# Reshaping an antibody's contacts with a gamma-glutamylcyclotransferase

The antibody Fv in this study covered a mixed surface on gamma-glutamylcyclotransferase from Ruficoccus: an aromatic loop running into a short helix, neighboring patches rich in acidic residues, and the C-terminal tail. All structures and binding outcomes here are predictions from modeled complexes, not measurements.

Target sequence: MRVFVYGTLKPGGFYWPRYAEGKVTAHQPARTRGLLYHLPAGYPALTEGEGWARGTLLTLKDEAALAGFDELEGYRIGRPPEQNDYQRRKVECEDEHGNSLGPVWAYLMLPEKVREMGGIRIHADTWTGPPV

Starting antibody: VH: QVQLQQSDAELVKPGASVKISCKASGYSLTNYEIHWVKQKPEQGLEWIGYILASRDIIKYNEKFKGKATLTADKSSSTAYMQLNSLTSEDSAVYFCKMMPIDYWGQGTTLTVSS VL: DIVMTQSQKFMSTSLGNRVSVTCKASQNAGNYLAWFQQKPGQSPKTLIYSASNRFSGVPDRFTGSGSGTDFTLTINNVQSEDLAEYFCQQLYSLPYTFGGGTKLEIK

Here is the predicted structure of the unmutated complex.
């Protein structure tokens, strides 16, 4: 199970100790295509589009770890996308040198929901945490 | 700036229950963790638990299970803590705070007096 | 449970001095540690998160350091408004325990 994360689930992120630590067997810097936003609620969102988002590719121990991520991200299998907070999708992921890491899971938000939540476009390719 | 407004001080009798509220101004509270903290006079701070209402996640310090019940009303952006079977040991100032953006409410003083 | 110990309950200093408040964790807490300031009759105010990052609006004379089990809050050039109690809290594992506090007195 491999998941690209770009927000609070990155190593050192706010939710790492609760959801990722002890459940991640490997991780490396990575990037994917998409448009990155900051939500005033204090966490990021990624939408489809032409742009880049940098983050971390995680290798998860088992499906229970992935289910924990789904819970945190407000995703449920079979629920209509507009009822989820994030939609878990396969994305193409690259290492820092542009080499393919293949398709991996990532959590994306519908553009309409980003707009409704007051998302602010991040033109840099990295979310660095909530402003405090 | 987000501000957390807690309900007014309470004076209650032993054995009663009380429900303390915490409301965020200008933002939806349901997408943040709302943590609750107890402070008795001249004593340290004790972490009670948190609620993340948008995910139906509630975690308690084991010490407060059965004493505290955390809820939230998404439509009013208000979190609540109910304290049951009150004794004088429950007399304290209770704070809410939101995470990961670490802002504190003003505190609610609870006095349990016979 | 991770026990957080602030061994100095009281500290006294003079204006302009440098003071260090320590906090020790009974188990590894990584860098998931926050420092709070509480003045009499007020709610706590966050100073430091993630062991070393200043919260918005906190003067740069407050610095946090350490990781794992040993953490320090340093106040340089102590000002009269720094009269307060200082608490640490670990945010690594449930329950999220606090240190016992250190009261800073300014002569």
């Amino acid at each position: 199970m491999r998941v690209f994360v770009y927000g609070t689930l990155k190593p050192g992120g706010f939710y790492w100790p609760r959801y990722a630590e002890g459940k991640v067997t490997a991780h490396q810097p990575a990037r994917t295509r998409g448009l990155l936003y900051h939500l005033p609620a204090g966490y990021p969102a990624l939408t489809e589009g032409e742009g880049w988002a940098r983050g971390t590719l995680l290798t998860l121990k088992d499906e229970a770890a992935l289910a924990g991520f789904d819970e945190l991200e407000g995703y449920r299998i079979g629920r209509p996308p507009e009822q989820n907070d994030y939609q878990r999708r396969k994305v193409e992921c690259e290492d820092e040198h542009g080499n393919s890491l293949g398709p991996v899971w990532a959590y994306l938000m519908l553009p309409e929901k980003v707009r409704e939540m007051g998302g602010i476009r991040i033109h840099a390719d990295t979310w660095t945490g909530p402003p405090v | 700036q987000v501000q957390l407004q807690q309900s007014d001080a309470e004076l209650v009798k032993p054995g009663a229950s009380v429900k303390i509220s915490c409301k965020a101004s200008g933002y939806s509270l349901t997408n943040y963790e709302i943590h609750w903290v107890k402070q008795k006079p001249e004593q340290g701070l004790e972490w009670i638990g948190y609620i993340l209402a948008s995910r139906d996640i509630i975690k308690y310090n084991e010490k407060f299970k059965g004493k505290a019940t955390l809820t939230a009303d998404k439509s009013s952006s208000t979190a609540y803590m109910q304290l049951n079977s009150l004794t004088s040991e429950d007399s304290a100032v209770y704070f809410c705070k939101m995470m990961p953006i670490d802002y504190w409410g003003q505190g609610t003083t609870l006095t349990v007096s016979s | 449970d991770i026990v957080m110990t602030q061994s100095q309950k009281f500290m006294s200093t003079s204006l302009g001095n440098r003071v260090s408040v320590t906090c020790k964790a009974s188990q590894n807490a990584g860098n998931y540690l926050a420092w709070f300031q509480q003045k009499p009759g007020q709610s706590p105010k966050t100073l430091i998160y993630s062991a070393s990052n200043r919260f918005s609006g906190v003067p740069d004379r407050f610095t946090g350091s350490g990781s794992g089990t040993d953490f320090t809050l340093t106040i340089n050039n102590v000002q009269s408004e720094d009269l307060a109690e200082y608490f640490c809290q670990q945010l690594y594992s449930l329950p999220y325990t606090f240190g016992g506090g250190t009261k800073l007195e300014i002569k």

Numbering is sequential along each chain. Antibody residues are marked heavy or light, and unmarked residues belong to the target. Each candidate was built on and compared with the template, the best design up to that point.

## 1. Light F55G + Y92S

Light F55G + Y92S was predicted to make the antibody inferior to the template. Light F55 in CDR-L2 had rested against V132, while light Y92 in CDR-L3 had covered P17 and E21 and hydrogen-bonded to E21. Glycine only grazed V132, and serine only grazed P17. Light Y49 also lost V132, and heavy R55 stopped packing against L72. Removing the rings probably left too little surface buried.

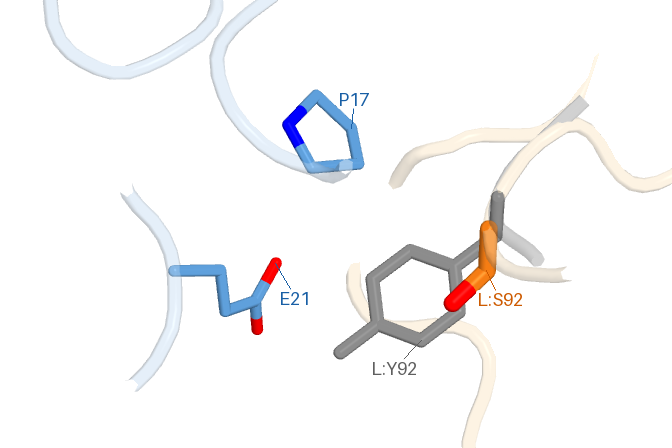
Light Y92S beside P17 and E21, with the old side chain gray, the new one orange and target residues blue. These views use one predicted model apiece and draw its polar contacts as dashes; only those that persist from model to model count as bonds in the text.

## 2. Light Y32N + Y92I

Light Y32N + Y92I made predicted binding far worse. Light Y32 in CDR-L1 had lain across G12, G13 and P17, hydrogen-bonding to the G13 backbone. Glycines expose backbone on which a flat ring can settle. Losing both tyrosines around P17 may explain the result, but the candidate could not be placed reliably.

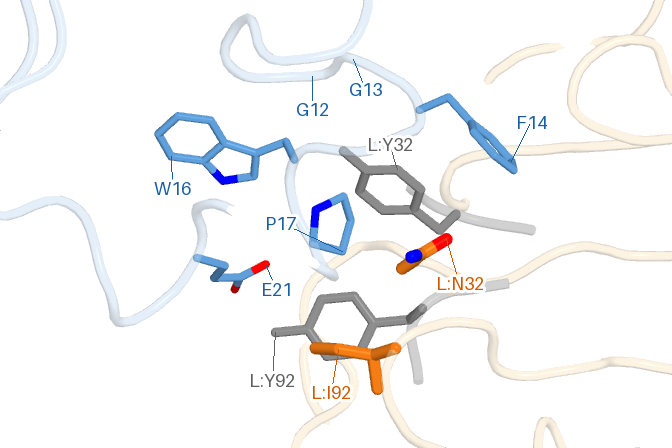
Light Y32N + Y92I near G12, G13, P17 and E21.

## 3. Heavy R55Y + light Y96V

For heavy R55Y + light Y96V, the computed call was strongly unfavorable. Heavy R55 in CDR-H2 had reached along L72, E73 and G74, hydrogen-bonding to the L72 backbone and forming a salt bridge with D85. Tyrosine cannot supply that positive charge. Light Y96 in CDR-L3 had packed against and hydrogen-bonded to R18, which the shorter valine might not reach. No dependable pose emerged to test either explanation.

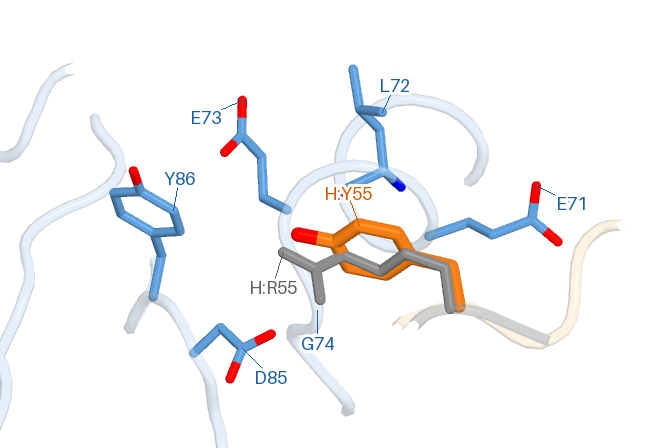
Heavy R55Y near L72, E73, G74 and D85, with the variant laid onto the earlier design's pose.

## 4. Heavy Y27W + light Y92W

In predicted binding, heavy Y27W + light Y92W was about on par with the template, which stayed in place. Heavy W27 in CDR-H1 met P40 as the tyrosine had. Light W92 still covered P17 and E21, though without the hydrogen bond. Both sites appeared to accept a larger ring.

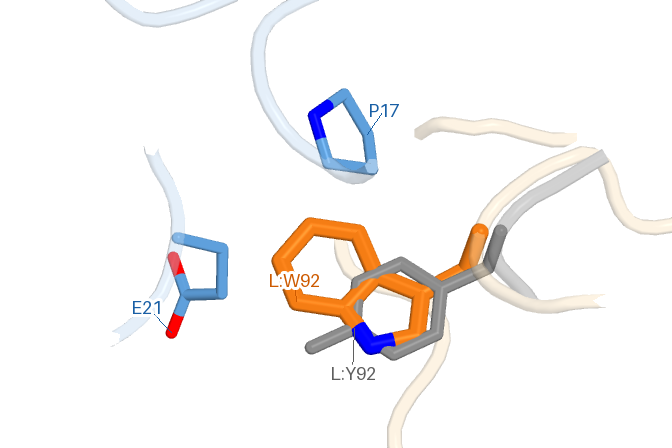
Light Y92W beside P17 and E21.

## 5. Light Y92W

Light Y92W alone made little difference to modeled binding and was not kept. The tryptophan again gave up the E21 hydrogen bond while covering P17 and E21, and this time it also reached W16. This suggested that aromatic coverage mattered more here than the hydroxyl.

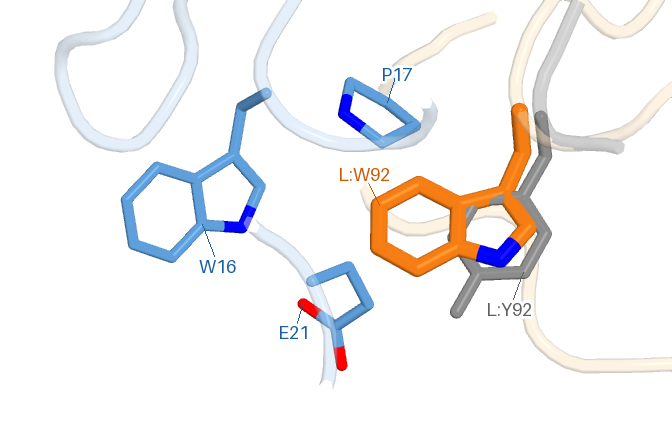
Light Y92W beside W16, P17 and E21.

## 6. Heavy E33M + P100I

Heavy E33M + P100I received a strongly unfavorable prediction. Heavy E33 in CDR-H1 had nestled against F14 and Y15, with a hydrogen bond to Y15 and a salt bridge to R18. Heavy P100 in CDR-H3 had leaned on F14. Methionine removed the charge facing R18, and replacing proline may have loosened the loop. The candidate's placement was too uncertain to show what happened.

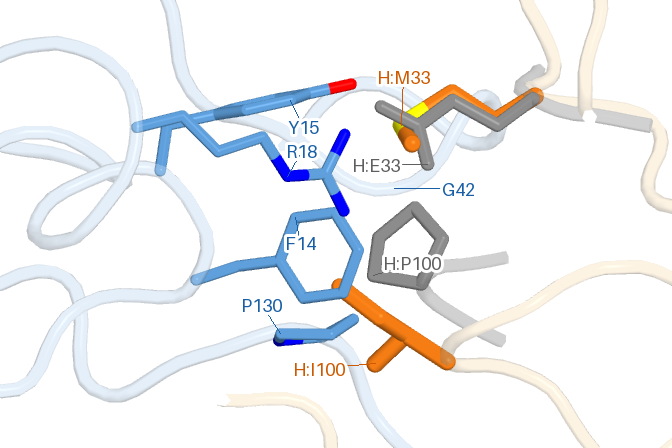
Heavy E33M + P100I near F14, Y15 and R18, with the variant laid onto the earlier design's pose.

## 7. Heavy I101M + light Y32H

Heavy I101M + light Y32H was expected to bind less well than the template. In CDR-H3, heavy M101 touched G42 where the isoleucine had touched P130. Light H32 kept P17 but lost the tyrosine's contacts with G12 and G13, including the backbone hydrogen bond. Light Y49 also lost V132. The smaller ring's shorter reach was a plausible cause, though the methionine may have contributed.

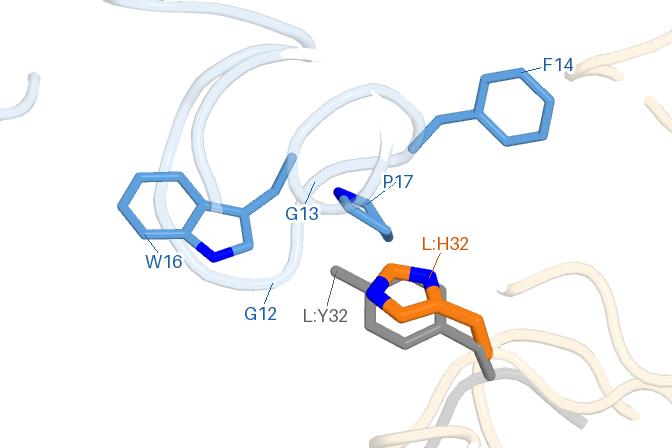
Light Y32H near G12, G13 and P17.

## 8. Heavy E33G + R55H

Heavy E33G + R55H made modeled binding worse. The pair removed the side chains that had formed salt bridges to R18 and D85. The antibody settled into a different pose, with heavy G33 making no consistent contact and heavy H55 hydrogen-bonding to T128. The charged residues had probably helped fix its orientation.

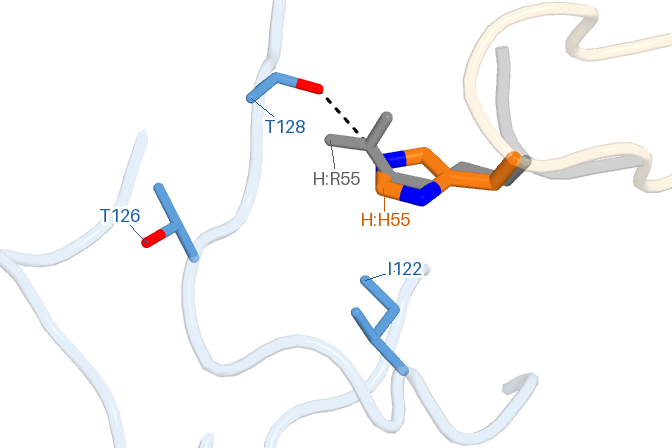
Heavy R55H near I122, T126 and T128, with the old binder laid onto the new pose.

## 9. Light S56N + Y92E

The predicted effect of light S56N + Y92E was strongly unfavorable. Light S56 in CDR-L2 had touched V132 and hydrogen-bonded to its backbone, an arrangement the larger asparagine might disturb. Light E92 exchanged the ring over P17 for a negative charge that could repel E21. Without a credible pose, both explanations remained tentative.

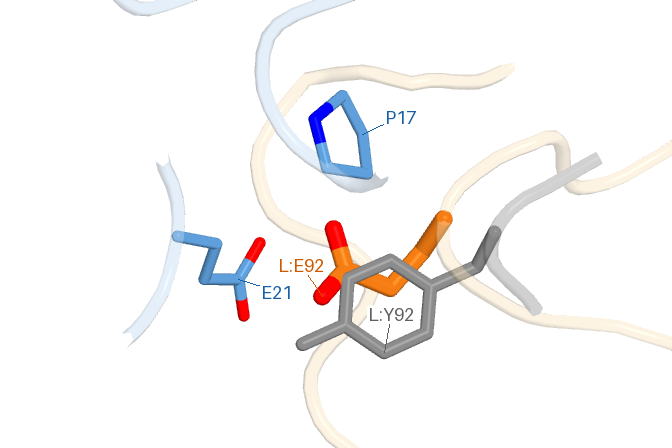
Light Y92E near P17 and E21.

## 10. Heavy N31Y

Heavy N31Y was predicted to be superior to the template and replaced it. The asparagine in CDR-H1 had only brushed Y43 and M117. Tyrosine reached the nearby helix, packing against M117 and hydrogen-bonding to K113. The gain from this lone substitution probably came from filling an underused site with a ring suited to methionine and a hydroxyl suited to lysine.

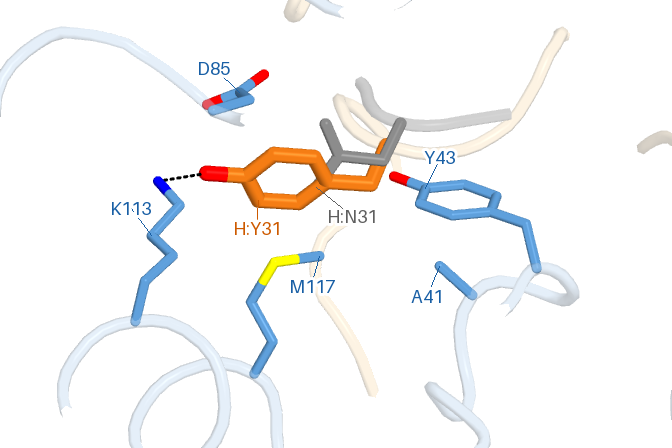
Heavy N31Y near Y43, K113 and M117.

## 11. Heavy I101V + light Y96F

Heavy I101V + light Y96F improved modeled binding, and both substitutions entered the template. Heavy I101 had by then been packing against G42, whereas valine only skimmed P40, A41, G42 and P130. Light F96 kept a ring against R18 without the hydrogen bond, so that hydroxyl appeared dispensable. Heavy S54 gained a hydrogen bond to D85. The sparser contacts at the substituted sites did not explain the gain.

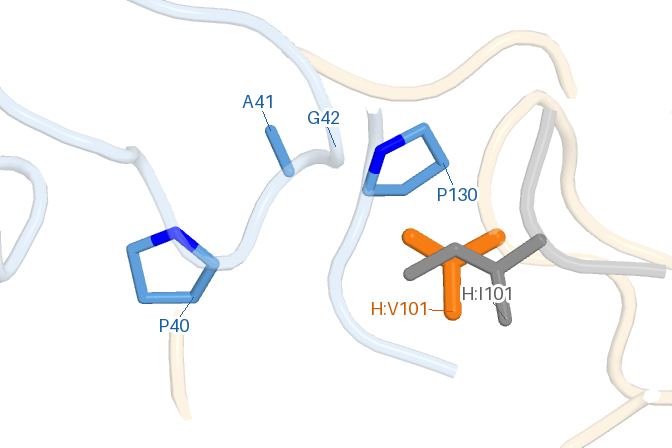
Heavy I101V near P40, A41, G42 and P130.

## 12. Heavy R55Y + P100K

For heavy R55Y + P100K, the computed verdict was strongly unfavorable. In this template, heavy R55 had hydrogen-bonded to Y43 as well as engaging D85 and the L72 backbone. Tyrosine again removed its charge, while lysine put a flexible, charged side chain where proline had met hydrophobic F14. No trustworthy pose was found, and either change could have been responsible.

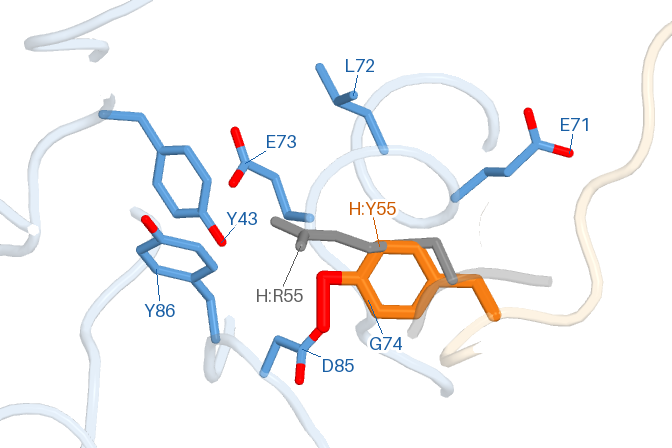
Heavy R55Y near Y43, L72, G74 and D85.

## 13. Light L91D

Light L91D left the antibody inferior to the template in predicted binding. The CDR-L3 leucine had made no lasting target contact, and aspartate only grazed F14. Heavy P100 gained contact with G42, but heavy Y32 lost its hydrogen bond to the P40 backbone. A charge near F14 may have been costly to bury, or the leucine may have supported neighboring loops.

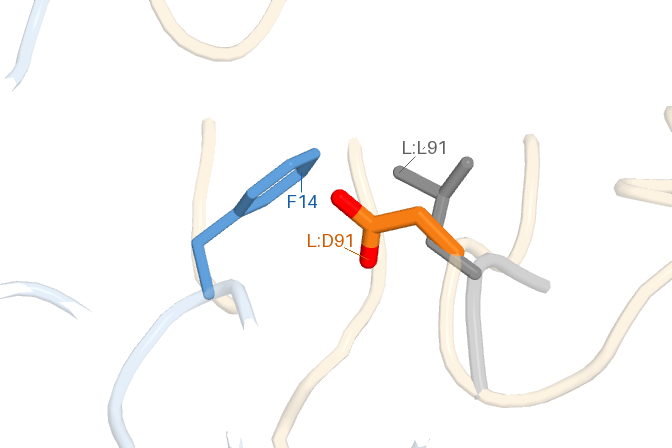
Light L91D near F14.

## 14. Heavy L52F + M99L

Heavy L52F + M99L improved predicted binding, and both were kept. In CDR-H2, heavy F52 lightly touched Y43 in addition to Y15 and L72, which the leucine had grazed. Heavy L99 in CDR-H3 met F14 as methionine had. Heavy R55 regained contact with E73, while heavy Y32 lost its P40 backbone hydrogen bond. A snugger hydrophobic fit was possible, but these modest shifts did not clearly explain the gain or credit either substitution.

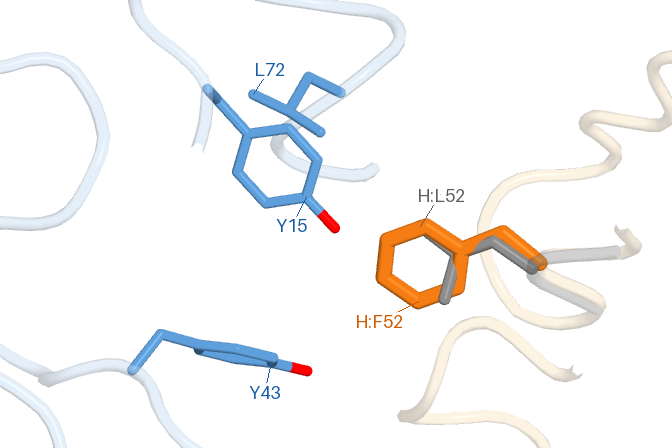
Heavy L52F near Y15, Y43 and L72.

## The resulting antibody

The best design carried heavy N31Y + L52F + M99L + I101V and light Y96F. It was predicted to bind far better than the starting antibody, with a confidently modeled interface.

Final antibody: VH: QVQLQQSDAELVKPGASVKISCKASGYSLTYYEIHWVKQKPEQGLEWIGYIFASRDIIKYNEKFKGKATLTADKSSSTAYMQLNSLTSEDSAVYFCKMLPVDYWGQGTTLTVSS VL: DIVMTQSQKFMSTSLGNRVSVTCKASQNAGNYLAWFQQKPGQSPKTLIYSASNRFSGVPDRFTGSGSGTDFTLTINNVQSEDLAEYFCQQLYSLPFTFGGGTKLEIK

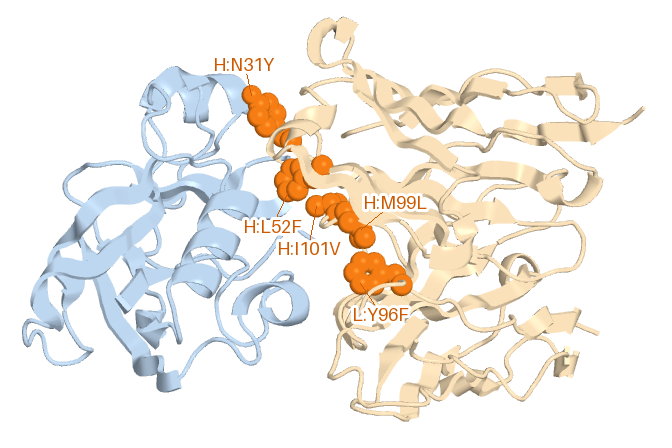
The final complex, with the target pale blue, the binder pale orange and side chains that differ from the start as orange spheres.

## What this target wants from a binder

The predictions favored complementary charges at the core: heavy E33 facing Y15 and R18, and heavy R55 facing D85 and the L72 backbone. In the final model, heavy S54 also engaged D85, and heavy D56 paired with R76.

Around that core, they favored aromatic rings: light Y32 over G12, G13 and P17, tyrosine or tryptophan at light 92, and light F96 against R18. Heavy Y31, reaching K113 and M117, was the only improvement traced to one substitution. Nonpolar heavy L99 and P100 suited F14, while heavy F52 and V101 were favored only as parts of pairs.

The predictions argued against aspartate at light 91. Less directly, since the evidence came from paired substitutions, they also argued against removing the core charges, replacing heavy P100, or shrinking the rings at light 32, 55 and 92.